# Designing a minibinder for methylated-DNA--[protein]-cysteine S-methyltransferase

The target is methylated-DNA--[protein]-cysteine S-methyltransferase from Actinomycetes.

Target sequence: MGSDSTTSPGSSATAESLMLRAIEETLPGGTVTAFVDDDEVLRAAGFGPIGHVAERLLTGPSAGWQWVEYAGAHPVRDAAAAYRDGDHRALDRYPVSQPGTELMQSTWRALRQVTPGAPVSYAELARIAGAPRAVRAVASACARNRIAPFVPCHRAIKTGGGLGGYAYGLAVKEALLRAETT

Starting binder: MLSKEEKEEIVQEAFEKSEKSPEKLVSLPEFIKNLTWSEEDKLQYLIDYVKDFLSKLFEEEFKEASDDEIDELYDEAVERARKRIKEYLKSLN

In silico complex, binder last:
């Protein structure tokens, strides 16, 4: 019987059709749109209006996912509020799921281990992720993150302190880093 | 120091030996043909797996290489893979 169905690279890329709740919240750096599923798991998030974030993030494996705007109470709003109130790990604890290779998944988990206010270099992040020689691939995985800032790619910076890049602009990255030092 | 030609040969040989290269994934042609994604999304998906493969290769097979040598090999390998994958995607149409 088929014993290795989980080794196919296509199984995670199969077009899965989901209906998401789109929730806007305010965080340092601006308005965040969060797309959550029926199990309250965050499947995509980014800075900007719902329509722009959907167009940017609901692509490839998430193409064809639908969403409705949701104004009611939700645990993701509670996480955003706790973050604004100084619990800088509140977003790190929120359940997330996004498609990616093993290295991408390891990188995103490693990002959530980085202490808020103590950003790390991409080389340090690669060591935390268990792939110390894969620094460029780890940096690429940060850029491929679809759940900012709940997966905190803003906490990876260049050796020597330069910000590097950020999908939503360096002003947003700086705002998040500054908020986490307080 | 490796010449450009030597770097290209190393990358080509690594792709030919890997069971996880884009060309060697058994179900890949039918899977990719059936996706309704844009060609750019298909390209990015396949490149993500090439990067994953290269990261494992460099951890296991180039342990004595300097970090600068690894970075150069990685950049060259990714760019070469991107070109080959674009050609591959065109061949499916």
């Amino acid at each position: 019987m088929g014993s290795d169905s989980t080794t196919s690279p296509g199984s995670s890329a199969t077009a899965e059709s989901l209906m998401l709740r789109a929730i806007e919240e305010t965080l340092p750096g601006g308005t965040v749109t969060a797309f959550v599923d029926d199990d309250e798991v965050l499947r995509a998030a980014g800075f900007g209006p719902i329509g722009h974030v959907a167009e940017r993030l609901l692509t490839g494996p998430s193409a064809g996912w639908q969403w409705v705007e949701y104004a009611g109470a939700h645990p993701v709003r509670d996480a955003a509020a706790a973050y604004r109130d100084g619990d800088h790990r509140a977003l790190d604890r929120y359940p997330v799921s996004q498609p990616g290779t093993e290295l991408m998944q390891s990188t995103w988990r490693a990002l959530r281990q980085v202490t808020p206010g103590a950003p790390v270099s991409y080389a340090e992040l690669a060591r935390i992720a268990g792939a110390p020689r894969a620094v460029r691939a780890v940096a690429s995985a940060c850029a491929r993150n679809r759940i900012a800032p709940f997966v905190p790619c803003h906490r990876a910076i260049k050796t020597g302190g330069g910000l590097g890049g950020y999908a939503y602009g360096l002003a947003v990255k700086e705002a998040l880093l500054r908020a986490e030092t307080t | 120091m490796l010449s450009k030609e030597e770097k290209e040969e190393i990358v080509q040989e690594a792709f030919e030996k890997s069971e996880k290269s884009p060309e060697k994934l058994v179900s890949l042609p039918e899977f990719i043909k059936n996706l309704t994604w844009s060609e750019e999304d298909k390209l990015q998906y396949l490149i993500d797996y090439v990067k994953d493969f290269l990261s494992k290769l460099f951890e296991e097979e180039f342990k004595e290489a300097s970090d600068d040598e690894i970075d150069e090999l990685y950049d060259e390998a990714v760019e070469r893979a991107r070109k080959r994958i674009k050609e591959y995607l065109k061949s499916l149409n």

Every structure here, and every gain, loss or tie, is computed rather than measured.

## The face around target Ala137

Given K51M, the variant is expected to surpass the starting design in binding the target. Lys51, on the binder's third helix, hydrogen-bonds to target Ser140 and packs against it. Methionine gives up that bond and lies against target Arg136 and Ala137, while binder Leu35 gains contact with target Ala13. A flexible, uncharged side chain probably suits the alanine methyl group and arginine stalk better than a cation does. This variant becomes the current lead.

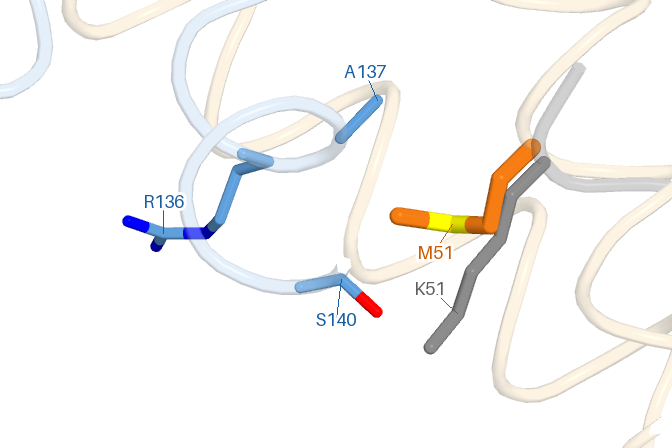
K51M beside target Arg136, Ala137 and Ser140, with the old side chain gray, the new one orange and target residues blue. Only one of the repeated predictions is pictured each time, with dashes for its possible hydrogen bonds; the discussion ignores those that don't recur across predictions.

In the Y74F variant, the binder's predicted hold on the target is stronger. Tyr74, on the binder's fourth helix, rests on target Ala134, Arg136 and Ala137, and phenylalanine keeps the latter two contacts. Binder Met51 also picks up target Ser140, although contacts with target Pro9 and Ala13 lapse. The tyrosine hydroxyl has no hydrogen-bond partner on the target, so removing it may spare the cost of burying a polar group. Y74F joins K51M in the lead.

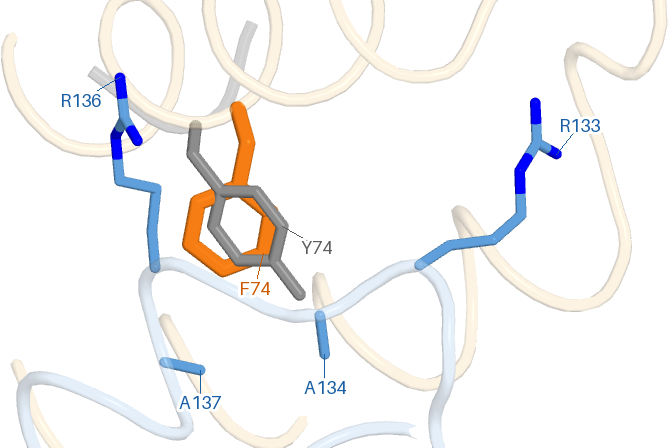
Y74F with target Arg133, Ala134, Arg136 and Ala137.

Once E61Q+F74S is introduced, the design is predicted to become a much weaker binder. At binder position 74, serine still touches target Arg136 but no longer reaches Ala137. In the loop after the third helix, binder Glu61 hydrogen-bonds through its backbone to target Arg133, whereas glutamine makes no steady contact. The bonds from binder Phe58 to target Arg133 and from binder Asp52 to target Thr101 also disappear. Lost ring packing, a disturbed loop or both could be responsible, and neither mutation is kept.

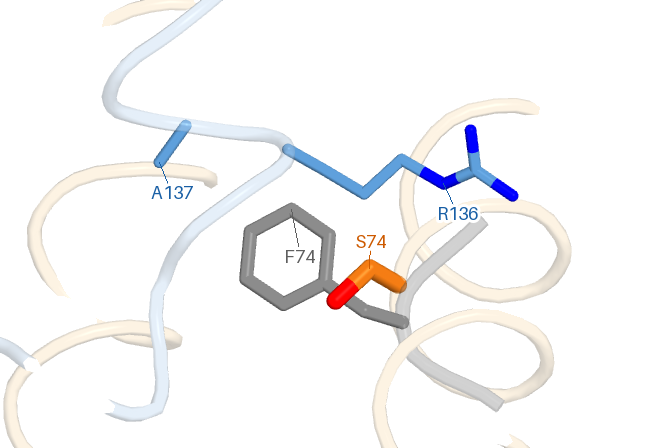
F74S with target Arg136 and Ala137.

## The central helix and the periphery

With the current lead as the baseline, S66T keeps predicted affinity about level. Neither serine nor threonine at this binder loop position touches the target steadily, so the extra methyl group seems to have nothing to engage. Ser66 stays.

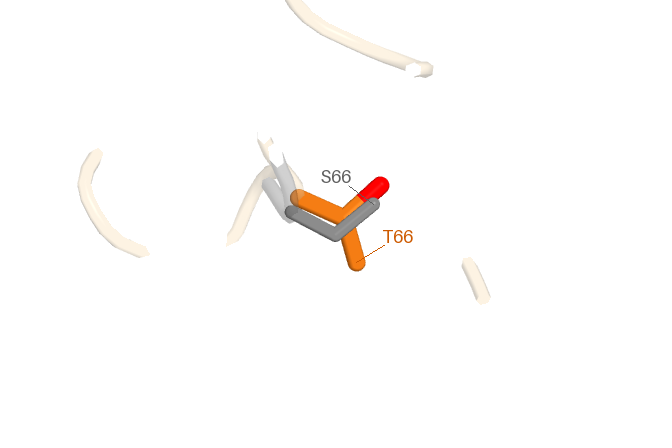
S66T, with no target residue near enough to draw.

The D48R variant is modelled as a far worse binder than the current lead. Asp48, on the binder's third helix, packs against target Met104 and forms a salt bridge with target Arg144. With arginine here, no reliable bound arrangement emerges, so its contacts cannot be described. A long cation facing another cation is a plausible cause, and the mutation is dropped.

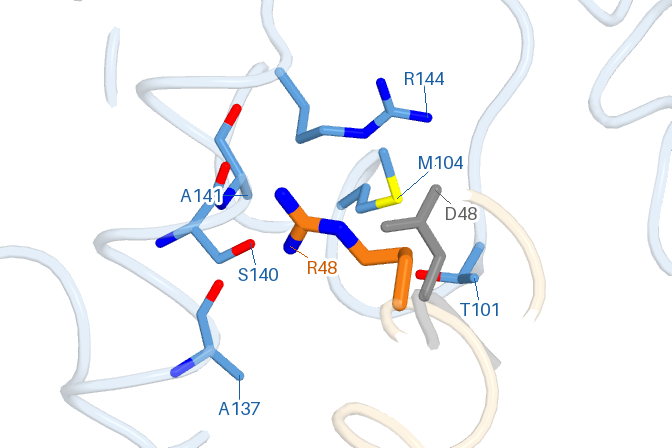
D48R, overlaid on the earlier design's pose, with target Thr101, Met104, Ala137, Ser140, Ala141 and Arg144.

Once E23D+S27L is in the sequence, computed affinity is essentially unchanged. Binder position 23 lies in the first helix and position 27 in a nearby loop, and neither makes lasting contact with the target before or after. Shortening one side chain and making the other hydrophobic offers no evident benefit, so the lead stands.

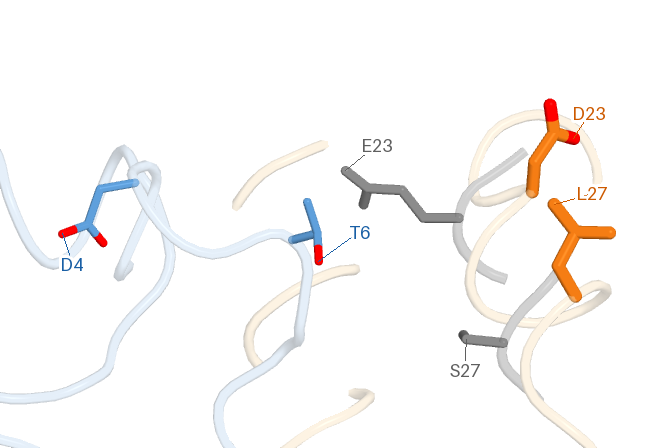
E23D+S27L with target Asp4 and Thr6.

Given E23L, the variant is expected to roughly equal the current lead in binding the target. Leucine, like glutamate, finds no steady partner, and a new contact between binder Phe31 and target Ala13 brings no clear gain. The charge at binder position 23 appears to matter little, and Glu23 is retained.

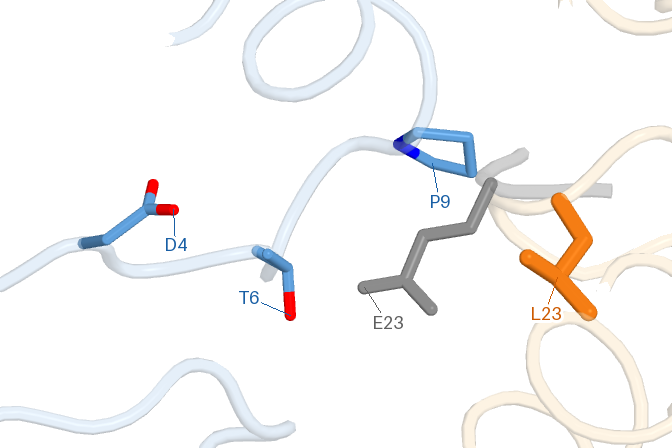
E23L with target Asp4, Thr6 and Pro9.

In the D48E+E61M variant, the modelled hold on the target is much weaker. Binder Glu48 preserves both the packing on target Met104 and the salt bridge with target Arg144. Binder Met61, however, loses the backbone bond to target Arg133, and the binder's Phe58 and Asp52 lose their bonds to target Arg133 and Thr101, respectively. The same bonds vanish with E61Q+F74S, which casts suspicion on replacing Glu61. Neither variant isolates that change, though, and the longer acid at 48 may also contribute. The pair is discarded.

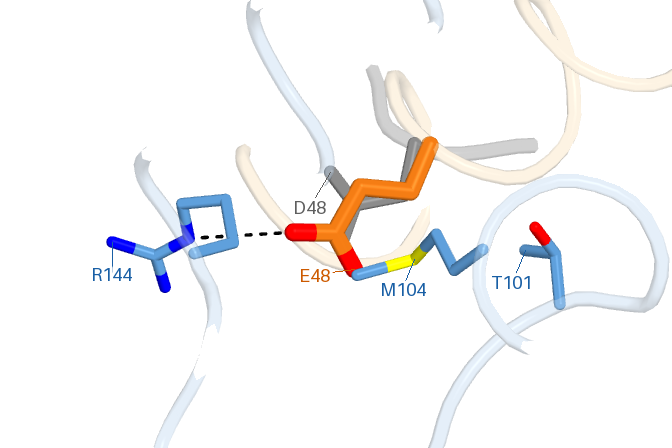
D48E with target Thr101, Met104 and Arg144.

Once D48F is introduced, the design is predicted to bind far more weakly. The model cannot place this variant on the target with confidence. Phenylalanine might in principle pack on target Met104, but it is bulky and cannot replace the salt bridge to target Arg144. Together with D48R, this suggests that the site prefers a small acid, and binder Asp48 remains.

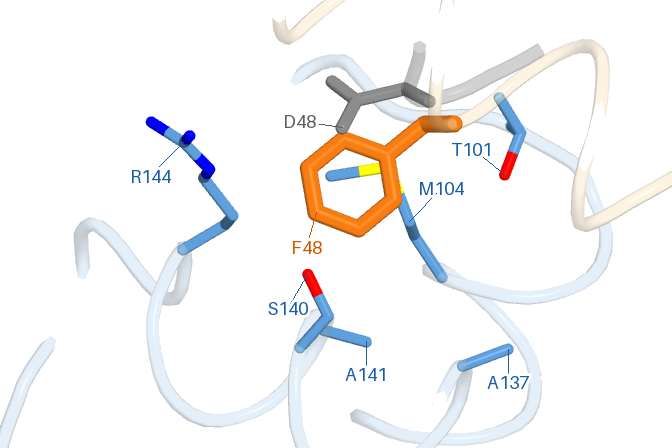
D48F with target Thr101, Met104, Ala137, Ser140, Ala141 and Arg144.

With the current lead as the baseline, P22L+L73F raises predicted affinity for the target. Binder positions 22 and 73, in the first and fourth helices, make no steady contact with the target in either form, so the contacts do not explain the gain. Replacing a helical proline or enlarging a hydrophobic side chain could steady the binder's own fold, but that is conjecture, and neither mutation can be credited alone. Both enter the lead.

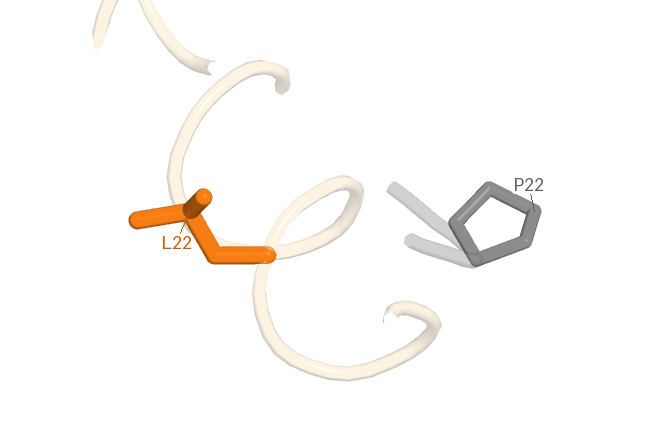
P22L, with the old binder overlaid on the new pose and no target residue near enough to draw.

## The contacts at target Thr101, Arg133 and Arg136

The D52F variant is predicted to be a much worse binder than the current lead. Asp52, on the binder's third helix, packs against target Thr101 and hydrogen-bonds both to it and to the backbone of target Leu103. Phenylalanine yields no dependable model of the complex. Its ring cannot supply those polar interactions and probably crowds the site, so Asp52 is kept.

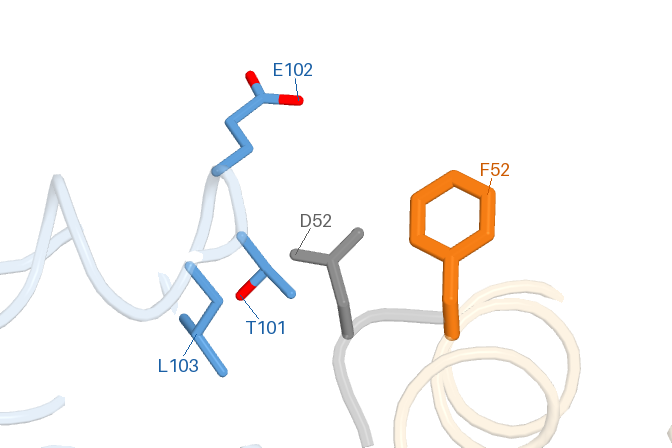
D52F, overlaid on the earlier design's pose, with target Thr101, Glu102 and Leu103.

Once K56R+D75E is in the sequence, predicted affinity is lower. On the third helix, binder Lys56 forms a salt bridge with target Glu102, which arginine only grazes. On the fourth, binder Glu75 retains the aspartate's packing and salt bridge with target Arg136, but binder Asp71 loses both of its own interactions with that arginine. Each mutation conserves charge, so side-chain shape and reach probably matter, although their effects cannot be separated. Neither is adopted.

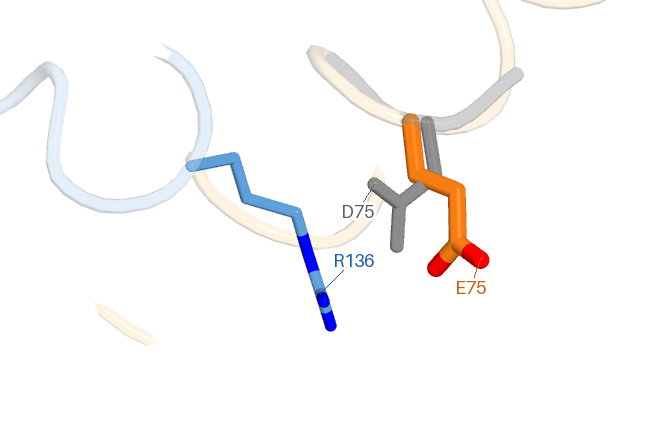
D75E with target Arg136.

Given F58E, the variant is expected to fall far short of the current lead in binding the target. Phe58, late in the binder's third helix, hydrogen-bonds to target Arg133 through its backbone. Glutamate merely brushes target Arg133 and Ala134, and the backbone bond from binder Glu61 is lost too. The ring may support the local shape that presents these backbone groups, and an acid near an arginine does not appear to compensate. Phe58 stays.

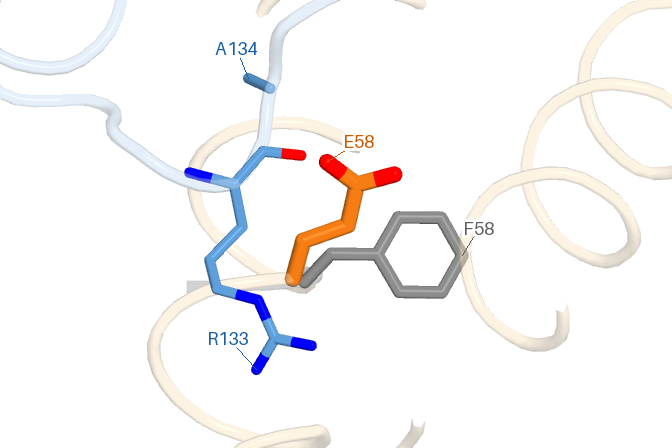
F58E with target Arg133 and Ala134.

In the D52E+D75P variant, the computed hold on the target is far weaker. Binder Glu52 keeps its interactions with target Thr101, but its bond to the target backbone moves from Leu103 to Glu102, whose like charge now lies close. Binder Pro75 touches target Arg136 without a salt bridge and may distort the fourth helix. Binder Glu61 and Phe62 lose their backbone bonds to target Arg133, though binder Asp67 gains a salt bridge there, and binder Asp71 trades packing on target Arg136 for a backbone bond. Either mutation could drive the decline, and both are set aside.

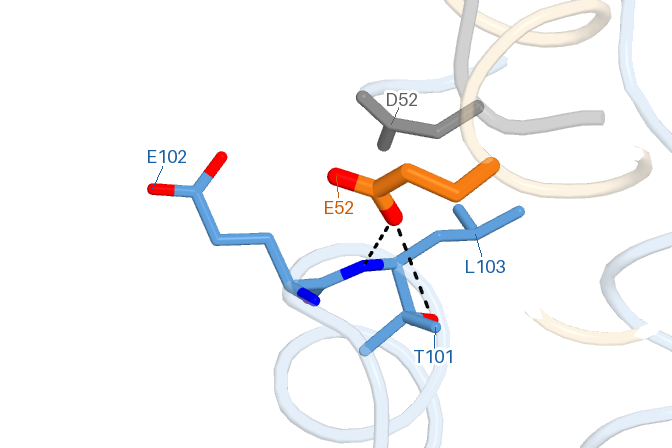
D52E with target Thr101, Glu102 and Leu103.

Once F58Q is introduced, the design becomes a weaker binder in the predictions. Glutamine scarcely reaches target Arg133 and Ala134, and the binder shifts on the target. The backbone bonds from binder positions 58 and 61 to target Arg133 are lost, as is the packing of binder Met51 on target Ala137, while binder Glu59 gains a bond to the backbone of target Ala134. The decline is smaller than with F58E, but both polar replacements suggest that the ring matters beyond any question of charge. The lead is unchanged.

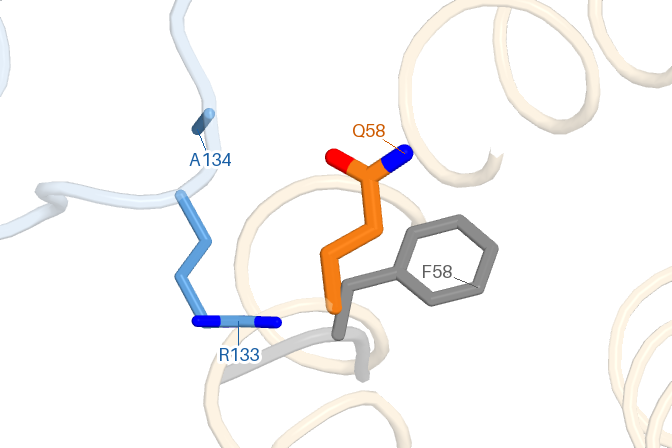
F58Q with target Arg133 and Ala134.

## The interface as a whole

The best design carries P22L+K51M+L73F+Y74F. It is predicted to bind far better than the starting design, with a confidently modelled interface.

Final binder: MLSKEEKEEIVQEAFEKSEKSLEKLVSLPEFIKNLTWSEEDKLQYLIDYVMDFLSKLFEEEFKEASDDEIDEFFDEAVERARKRIKEYLKSLN

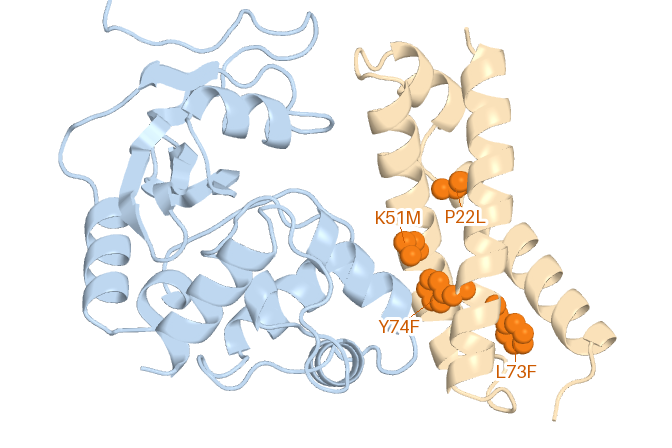
The final complex, with the target pale blue, the binder pale orange and side chains that differ from the start as orange spheres.

The predictions favor nonpolar side chains against target Ala137 and its neighbors: methionine at binder position 51 and phenylalanine at 74. They also favor short acids on the third helix, with binder Asp48 facing target Arg144 and binder Asp52 bonding to target Thr101 and the Leu103 backbone. Binder Lys56 pairs with target Glu102, and binder Asp71 and Asp75 share target Arg136.

Target Arg133 is held by the backbone of binder residues 58, 61, 62 and 65, an arrangement that appears to benefit from keeping Phe58 and possibly Glu61. Binder Trp37 and Asp41 bond to the backbone of target Gly60, though neither is varied here. Away from the interface, binder Leu22 and Phe73 are favored as a pair, while the mutations tried at 23, 27 and 66 make little difference.

The predictions argue against a cation at binder position 48, an aromatic ring at 48 or 52, and glutamate or glutamine at 58. Even charge-conserving mutations at the interface call for caution, since every variant containing one is predicted to bind more weakly, albeit always alongside a second mutation.